Mutations in a minibinder against a PilT protein domain protein

The target was a PilT protein domain protein from Pseudomonadota, with this sequence: MKYLLDTHALVWWLMDDPRLSAAARAALTNGDNEVAASAVSAFEIATKHRLGKWPEVGTLCADFVTYVMAERFVLLPVEPSHALLAGQLTGDHKDPFDRLLAAQSKLESLTLVTADKAFNVFDVECLW

The starting minibinder had this sequence: MDDEEYLERRAAEAMDEELARHPGWTPEQALAELERQYDALGSLEPMRDYLRATERERAAERQ

Co-folded model of the target and the binder:
């Protein structure tokens, strides 16, 4: 299976946080699965840390690439096609980070690991 | 979390996972496979010394 982590799922995995669901943890523990972490998530954690909304991600902000590489996750860049689709997606969900992740999930044929049911408006395959 | 502490723990976990997947492999065989996997992702350089240190520890434990 090929997965894309939403930002909270990524952070909860890296910090061994129990808020990560059992199904998500099983998928990420299984070495046969390909797991991607997006540059969108780097932008989201840096933004929320700077605004004081997510203080615990400070170390991850400083060394995002190091942690993702250590996990053998695929670092997924944002391509112009991802950004264009994110802007074009129909659905009543305006969060630009989530729209970019949904677009990447669709275009790269990845199952999105997320607890957030708001993604349902974009008709993406989700795991939680 | 300290980067060095995280990388050391992750290398140890990765080694133990590979050994569990391949009954009968030596730590040296697991190291070779892990180096191939990390290299394929462009991730080997930051992990190399930690993986090799873990291999030496696991080999010594089998003595």
């Amino acid at each position: 299976m090929k997965y894309l982590l939403d930002t909270h799922a990524l952070v909860w995995w890296l910090m061994d946080d129990p808020r990560l669901s059992a199904a998500a943890r099983a998928a990420l523990t299984n070495g046969d699965n390909e797991v991607a972490a997006s540059a969108v998530s780097a932008f989201e954690i840096a933004t929320k840390h700077r605004l004081g909304k997510w203080p615990e991600v400070g170390t991850l902000c400083a060394d995002f690439v190091t942690y993702v590489m250590a996990e053998r996750f695929v670092l997924l860049p944002v391509e112009p096609s991802h950004a264009l689709l994110a802007g074009q997606l129909t659905g009543d969900h305006k969060d630009p980070f989530d729209r970019l992740l949904a677009a990447q999930s669709k275009l790269e044929s990845l199952t999105l690991v997320t607890a957030d049911k708001a993604f349902n408006v974009f008709d993406v395959e989700c795991l939680w | 979390m300290d980067d060095e502490e995280y990388l050391e723990r992750r290398a140890a976990e990765a080694m133990d996972e590979e050994l569990a997947r391949h009954p009968g492999w030596t730590p040296e065989q697991a190291l070779a496979e892990l180096e191939r996997q990390y290299d394929a992702l462009g991730s080997l350089e930051p992990m190399r010394d930690y993986l090799r240190a873990t291999e030496r520890e696991r080999a010594a434990e089998r003595q």

All structures and binding outcomes described here were computed, and none was measured.

The first mutant modeled was D3P, and it appeared to enhance binding greatly. Asp3, in the binder's first helix, had lain against target Asp63 and Tyr67, hydrogen bonding to the tyrosine but holding its negative charge near the aspartate's. Proline kept the packing without the charge, while binder Met1 gained a backbone hydrogen bond to Tyr67 and contact with target Leu60. Relief of charge repulsion probably contributed. This mutant became the template, the design on which further mutations were made.

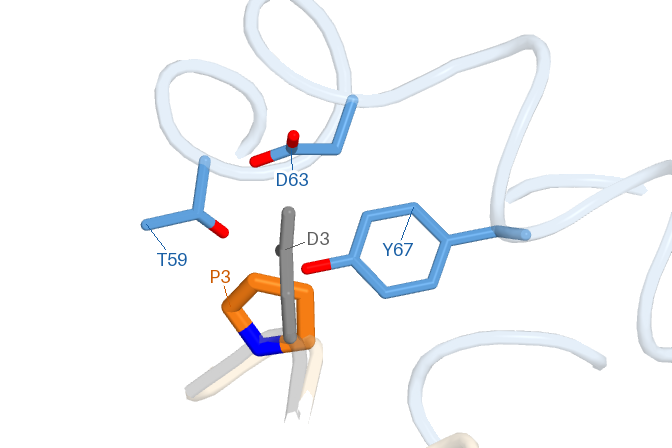
D3P is shown with the old side chain gray, the new one orange, and target Thr59, Asp63 and Tyr67 blue. In every panel, a dashed line is a polar contact in that particular model; only those that persist from model to model count as bonds in the text.

For Q37W, in the second helix, the predicted consequence was much worse binding. Binder Gln37 had hydrogen bonded to target Arg72, whereas tryptophan only rested against it. An amide oxygen can accept a hydrogen bond from arginine, and a bulky indole was apparently a poor substitute, even though binder Glu18 gained a salt bridge to Arg72. The template kept Gln37.

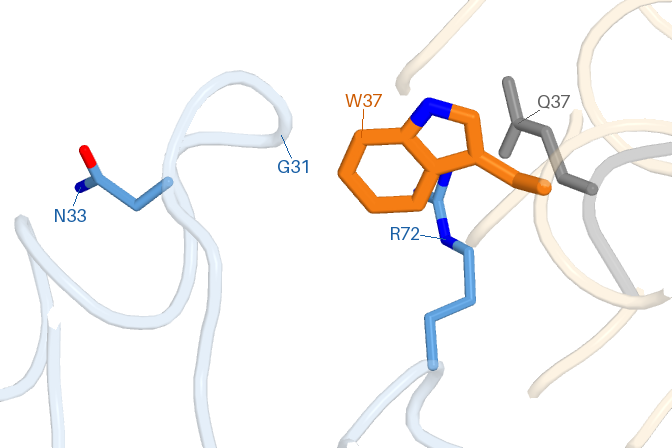
Q37W is shown with target Gly31, Asn33 and Arg72.

The L7H mutant was predicted to bind far less strongly than the template. Leu7, in the first helix, had touched target Thr66 and Ala70. Histidine reached only Thr66, and binder Pro3 lost its contact with target Asp63. The rigid ring may have fitted poorly here and disturbed the neighboring turn of the helix, and leucine stayed.

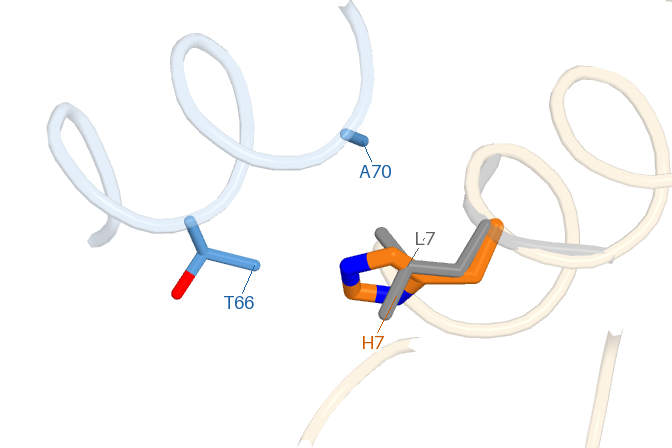
L7H is shown with target Thr66 and Ala70.

In the R10F mutant, predicted binding was far weaker than in the template. Arg10, in the first helix, had lain against target Ala70 and formed a salt bridge with target Glu71, despite the like charge of target Arg72 nearby. Phenylalanine cannot make that bridge, which may explain the drop, but the mutant could not be placed reliably on the target and its contacts remained unknown.

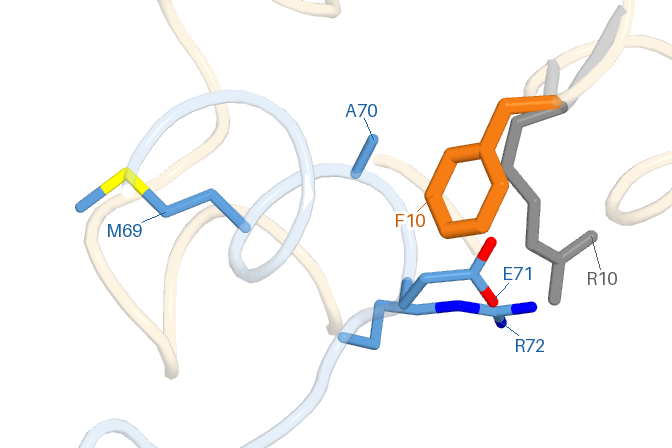
R10F is laid onto the earlier design's pose, with target Met69, Ala70, Glu71 and Arg72.

With Y6N, the binder ranked far below the template in predicted binding. Tyr6, in the first helix, had set its ring against target Tyr67 and Ala70 and hydrogen bonded to target Glu71. The mutant gave no dependable binding geometry. Asparagine can form hydrogen bonds, but presumably lacked the reach and broad surface of tyrosine.

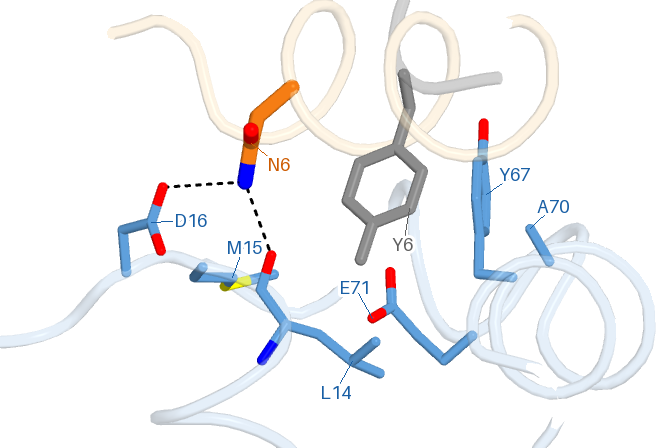
Y6N is shown with target residues including Leu14, Tyr67, Ala70 and Glu71.

When E13K was modeled, it appeared to enhance binding. Neither glutamate nor lysine at this first-helix position made a lasting contact with the target, and binder Leu7 lost touch with target Ala70, so the contacts did not explain the gain. A longer-range effect of reversing a charge on this acidic binder was possible but untested. E13K joined D3P in the template.

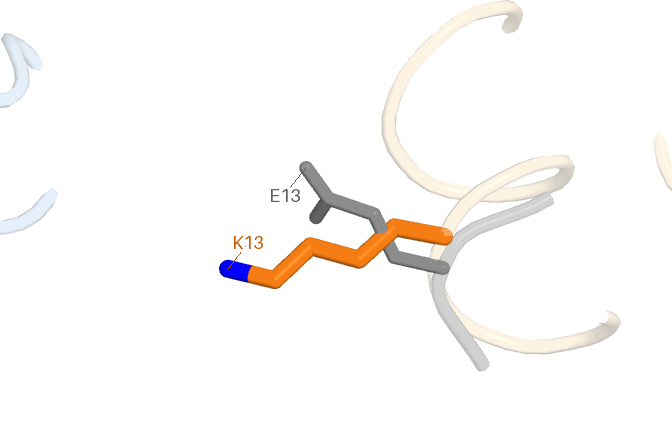
E13K is shown with no target residue close enough to be drawn.

The computed consequence of P3V was improved binding. Valine preserved proline's packing against target Asp63 and Tyr67 and also reached target Thr66, although binder Met1 lost its contact with target Leu60. The branched, uncharged side chain probably covered this patch more fully without restoring the repulsion. The template now carried Val3 and Lys13.

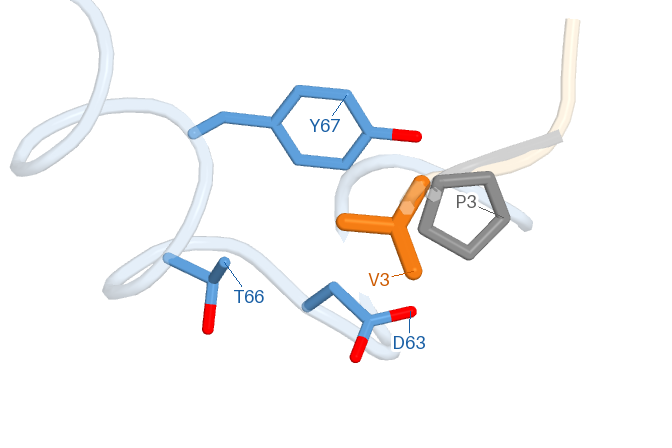
P3V is shown with target Asp63, Thr66 and Tyr67.

The L41A mutant was expected to bind less strongly than this template. Like leucine, alanine at this second-helix position touched target Arg72, but the salt bridge from binder Glu17 to that arginine disappeared. New packing from binder Gln37 to Arg72 and a hydrogen bond from binder Ser43 to the backbone of target Met69 did not compensate. Leucine may have held the arginine where Glu17 could reach it.

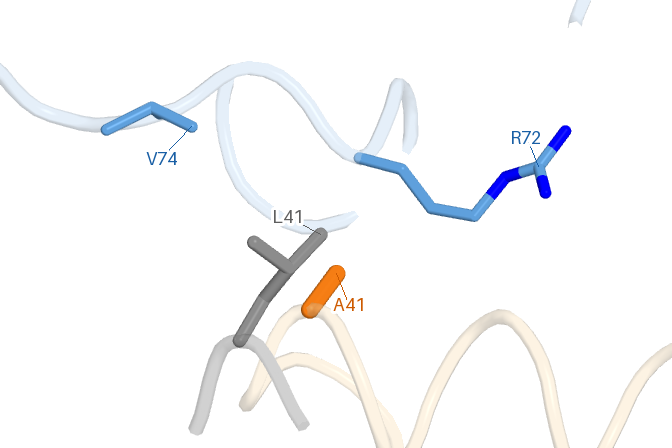
L41A is shown with target Arg72 and Val74.

In the Y6A mutant, modeled binding was much weaker than in the template. Binder Tyr6 had been nestled against target Leu14 and Tyr67, with its hydrogen bond to target Glu71. No trustworthy arrangement of the complex emerged with alanine. As with asparagine, removing the large ring seemed to take away an anchor.

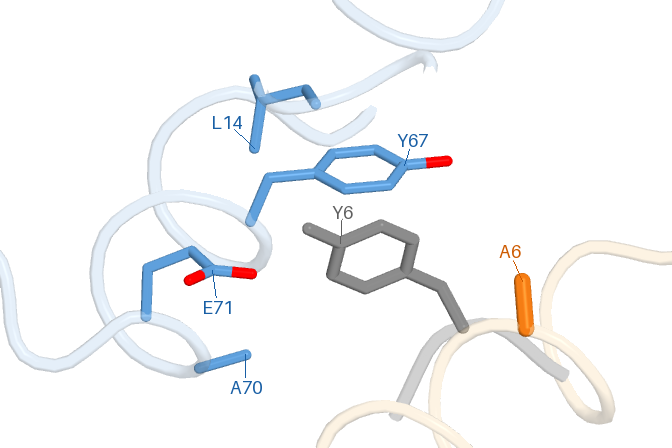
Y6A is laid onto the earlier design's pose, with target Leu14, Tyr67, Ala70 and Glu71.

With S43L, the design was predicted to fall far below the template as a binder. Ser43, in the third helix, had touched target Met69, and leucine reached both Met69 and Ala70. However, binder Pro46 lost its contact with Met69, and binder Met47 lost its contact with Ala70. The larger side chain probably gained its own packing by holding the rest of the helix away.

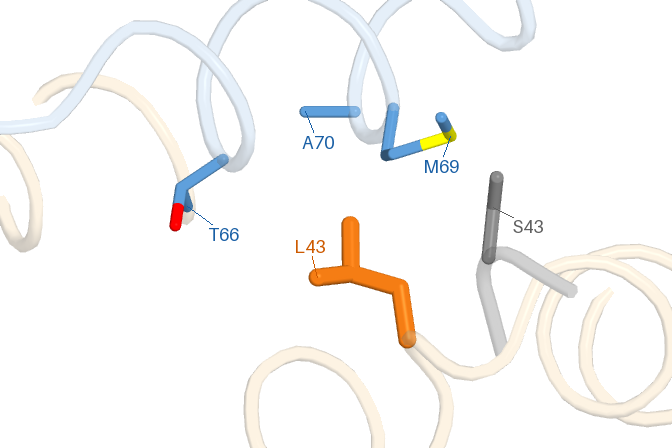
S43L is shown with target Thr66, Met69 and Ala70.

When A14S was modeled, it appeared to impair binding. Ala14, in the first helix, had only grazed target Arg72. Serine formed a hydrogen bond with that arginine, but binder Glu17 lost its salt bridge to it. The hydroxyl may have drawn Arg72 away from a more valuable charged partner, and the template kept alanine.

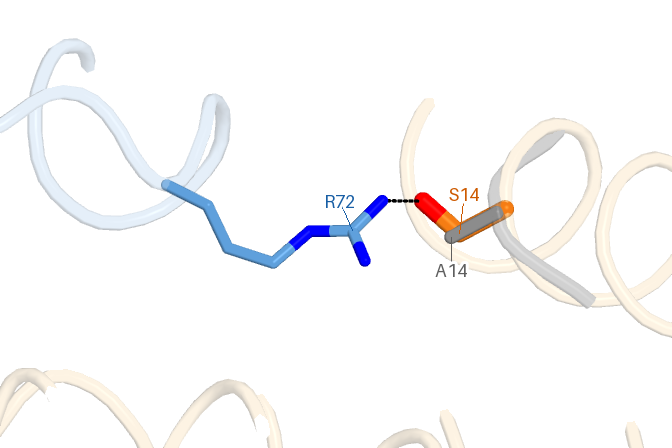
A14S is shown with target Arg72.

For Y6D, the prediction was that binding worsened greatly. The mutation removed the tyrosine that had engaged target Leu14, Tyr67 and Glu71, and left the binder's placement uncertain. Aspartate lacks a ring, like asparagine and alanine, and its negative charge could have been a further liability near Glu71.

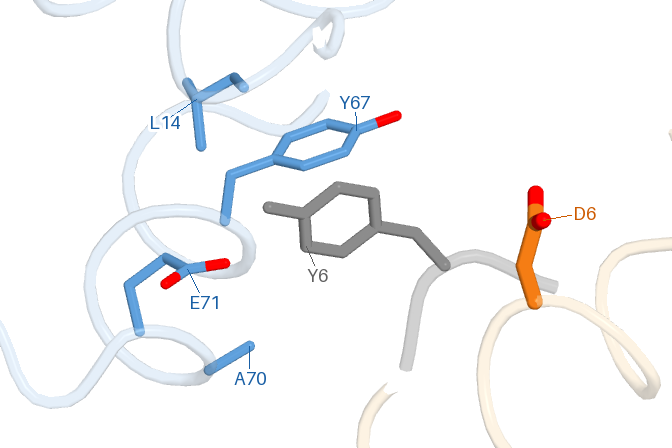
Y6D is laid onto the earlier design's pose, with target Leu14, Tyr67, Ala70 and Glu71.

The Y6F mutant was predicted to bind less strongly than the template. Phenylalanine retained the packing against target Leu14 and Tyr67 and also touched target Ala70 and Glu71, but had no hydroxyl to hydrogen bond to the glutamate. The loss was smaller than with the other replacements of binder Tyr6, suggesting that the ring seated the binder and the hydroxyl added to its hold.

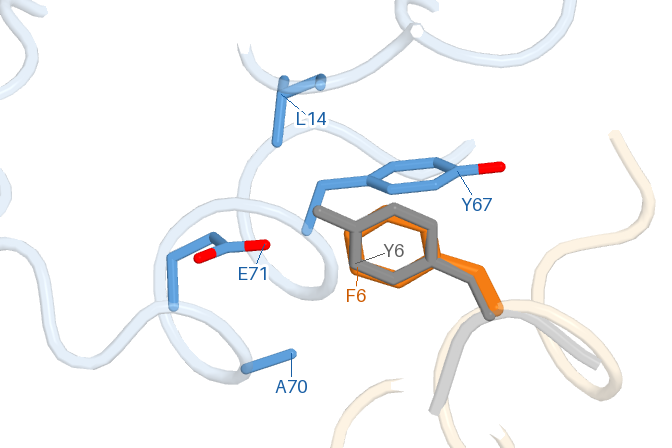
Y6F is shown with target Leu14, Tyr67, Ala70 and Glu71.

In the Q37M mutant, the association was predicted to be weaker than in the template. Methionine lay against target Arg72 without glutamine's hydrogen bond, and the salt bridge from binder Glu17 to Arg72 was also lost. Since both flexible methionine and bulky tryptophan fell short, the missing hydrogen bond was the likeliest shared cause.

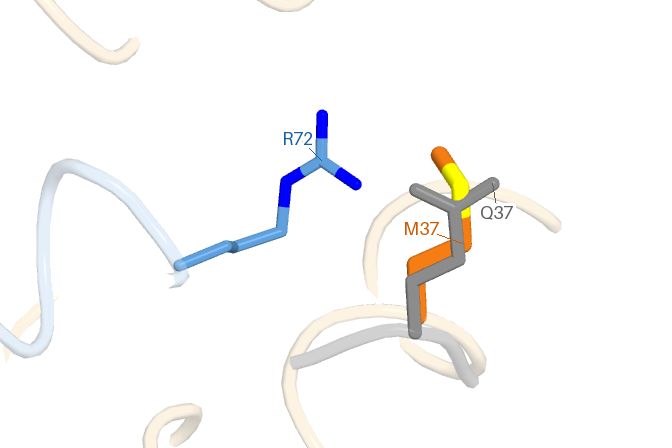
Q37M is shown with target Arg72.

With V3A, the binder ranked below the template in computed binding. Alanine still touched target Asp63 but no longer reached target Thr66 or Tyr67 as valine had. Being uncharged was apparently only part of what binder position 3 needed, the rest being enough bulk to span the patch.

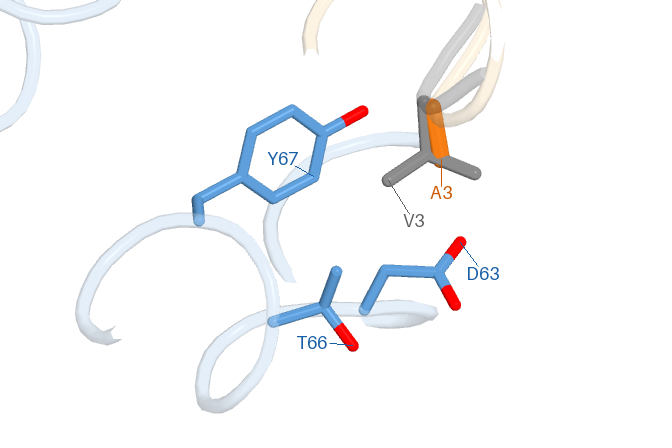
V3A is shown with target Asp63, Thr66 and Tyr67.

As modeled, L7Q appeared to leave binding about the same. Glutamine touched target Thr66 as leucine had, and binder Tyr6 gained contact with target Ala70. Position 7 thus tolerated a flexible polar chain, which pointed to shape more than polarity as the trouble with histidine, although that mutation was made on an earlier template. Leu7 was retained.

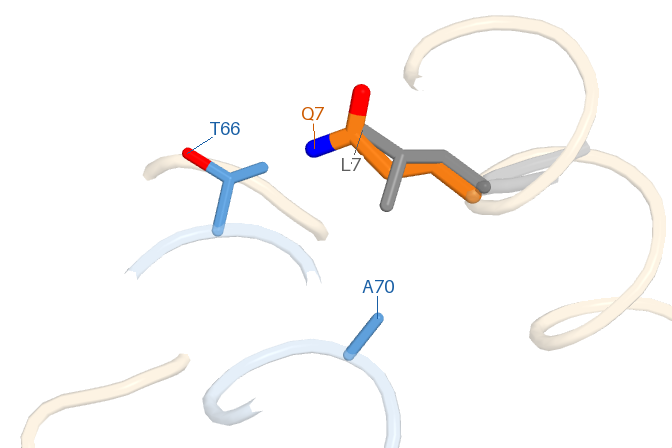
L7Q is shown with target Thr66 and Ala70.

The expected consequence of R10M was worse binding. Methionine kept arginine's packing against target Ala70 and Glu71 and removed the like charge near target Arg72, but gave up the salt bridge to Glu71. Binder Tyr6 also exchanged its contact with target Leu14 for one with Ala70. Together with R10F, this suggested that the bridge outweighed any nearby repulsion, and that a flexible chain replaced arginine better than a ring did.

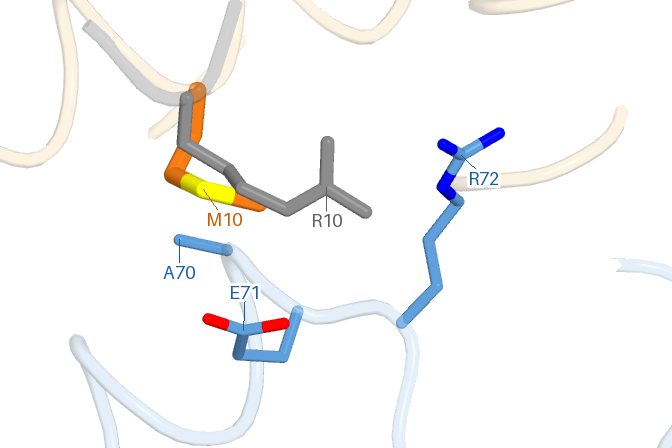
R10M is shown with target Ala70, Glu71 and Arg72.

The L41I mutant was predicted to bind more weakly than the template. Isoleucine still lay against target Arg72, yet binder Glu17 again lost its salt bridge to that residue. Isoleucine matches leucine in size but branches closer to the backbone, so supporting the arginine seemed to depend on shape as well as bulk.

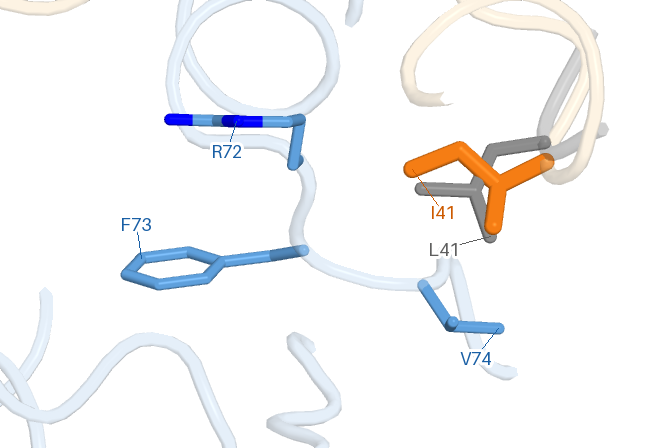
L41I is shown with target Arg72, Phe73 and Val74.

In the L41E mutant, computed binding was weaker than in the template. Glutamate kept the packing against target Arg72 and formed its own salt bridge to it, and binder Arg10 no longer sat close to that like charge. Binder Glu17 nevertheless lost its bridge, as it had with alanine and isoleucine at position 41. The new pairing may have displaced a more favorable one.

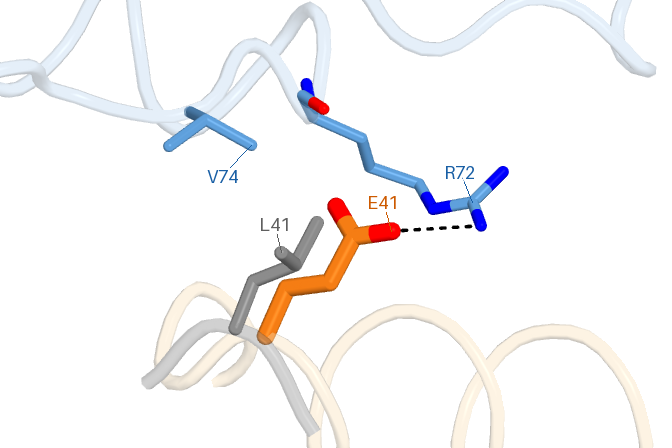
L41E is shown with target Arg72 and Val74.

The best design was the template that emerged from P3V, which differed from the start by D3V and E13K. It was predicted to bind far better than the starting design, and its interface was modeled with confidence. Its sequence was: MDVEEYLERRAAKAMDEELARHPGWTPEQALAELERQYDALGSLEPMRDYLRATERERAAERQ

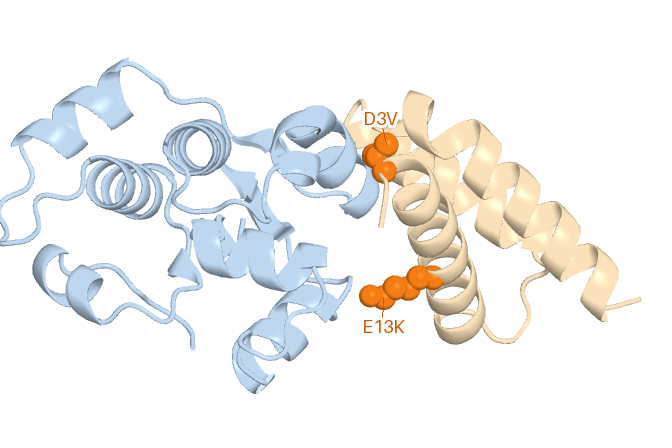
The final complex is shown with the target pale blue, the binder pale orange, and the side chains changed by D3V and E13K as orange spheres.

The predictions favored a binder that covered the target's surface from Asp63 to Arg72, along with Leu14. On the binder's first helix, position 3 did best with an uncharged side chain large enough to span target Asp63, Thr66 and Tyr67, valine being the best tried. Position 6 called for tyrosine, with its ring against target Leu14 and Tyr67 and its hydroxyl at Glu71, and position 10 for arginine to pair with that same glutamate. Position 7 accepted leucine or glutamine but not histidine. Lysine was preferred to glutamate at position 13 for reasons the contacts did not reveal.

Around target Arg72, the predictions favored keeping the binder's arrangement intact: a salt bridge from Glu17, a hydrogen bond from Gln37, packing from Leu41 and a small nonpolar residue at position 14. Every mutant that lost the Glu17 bridge fared worse, although Glu17 itself was never mutated. Binder Tyr38, which touched Arg72 and hydrogen bonded to the backbone of target Ala70, was also untested. On the third helix, a small residue at position 43 seemed to let binder Pro46 and Met47 reach target Met69 and Ala70. The predictions argued against placing an acid beside target Asp63, removing the ring at binder position 6, trading the polar partners of target Glu71 and Arg72 for packing alone, and gaining a new contact at the expense of a neighbor's existing one.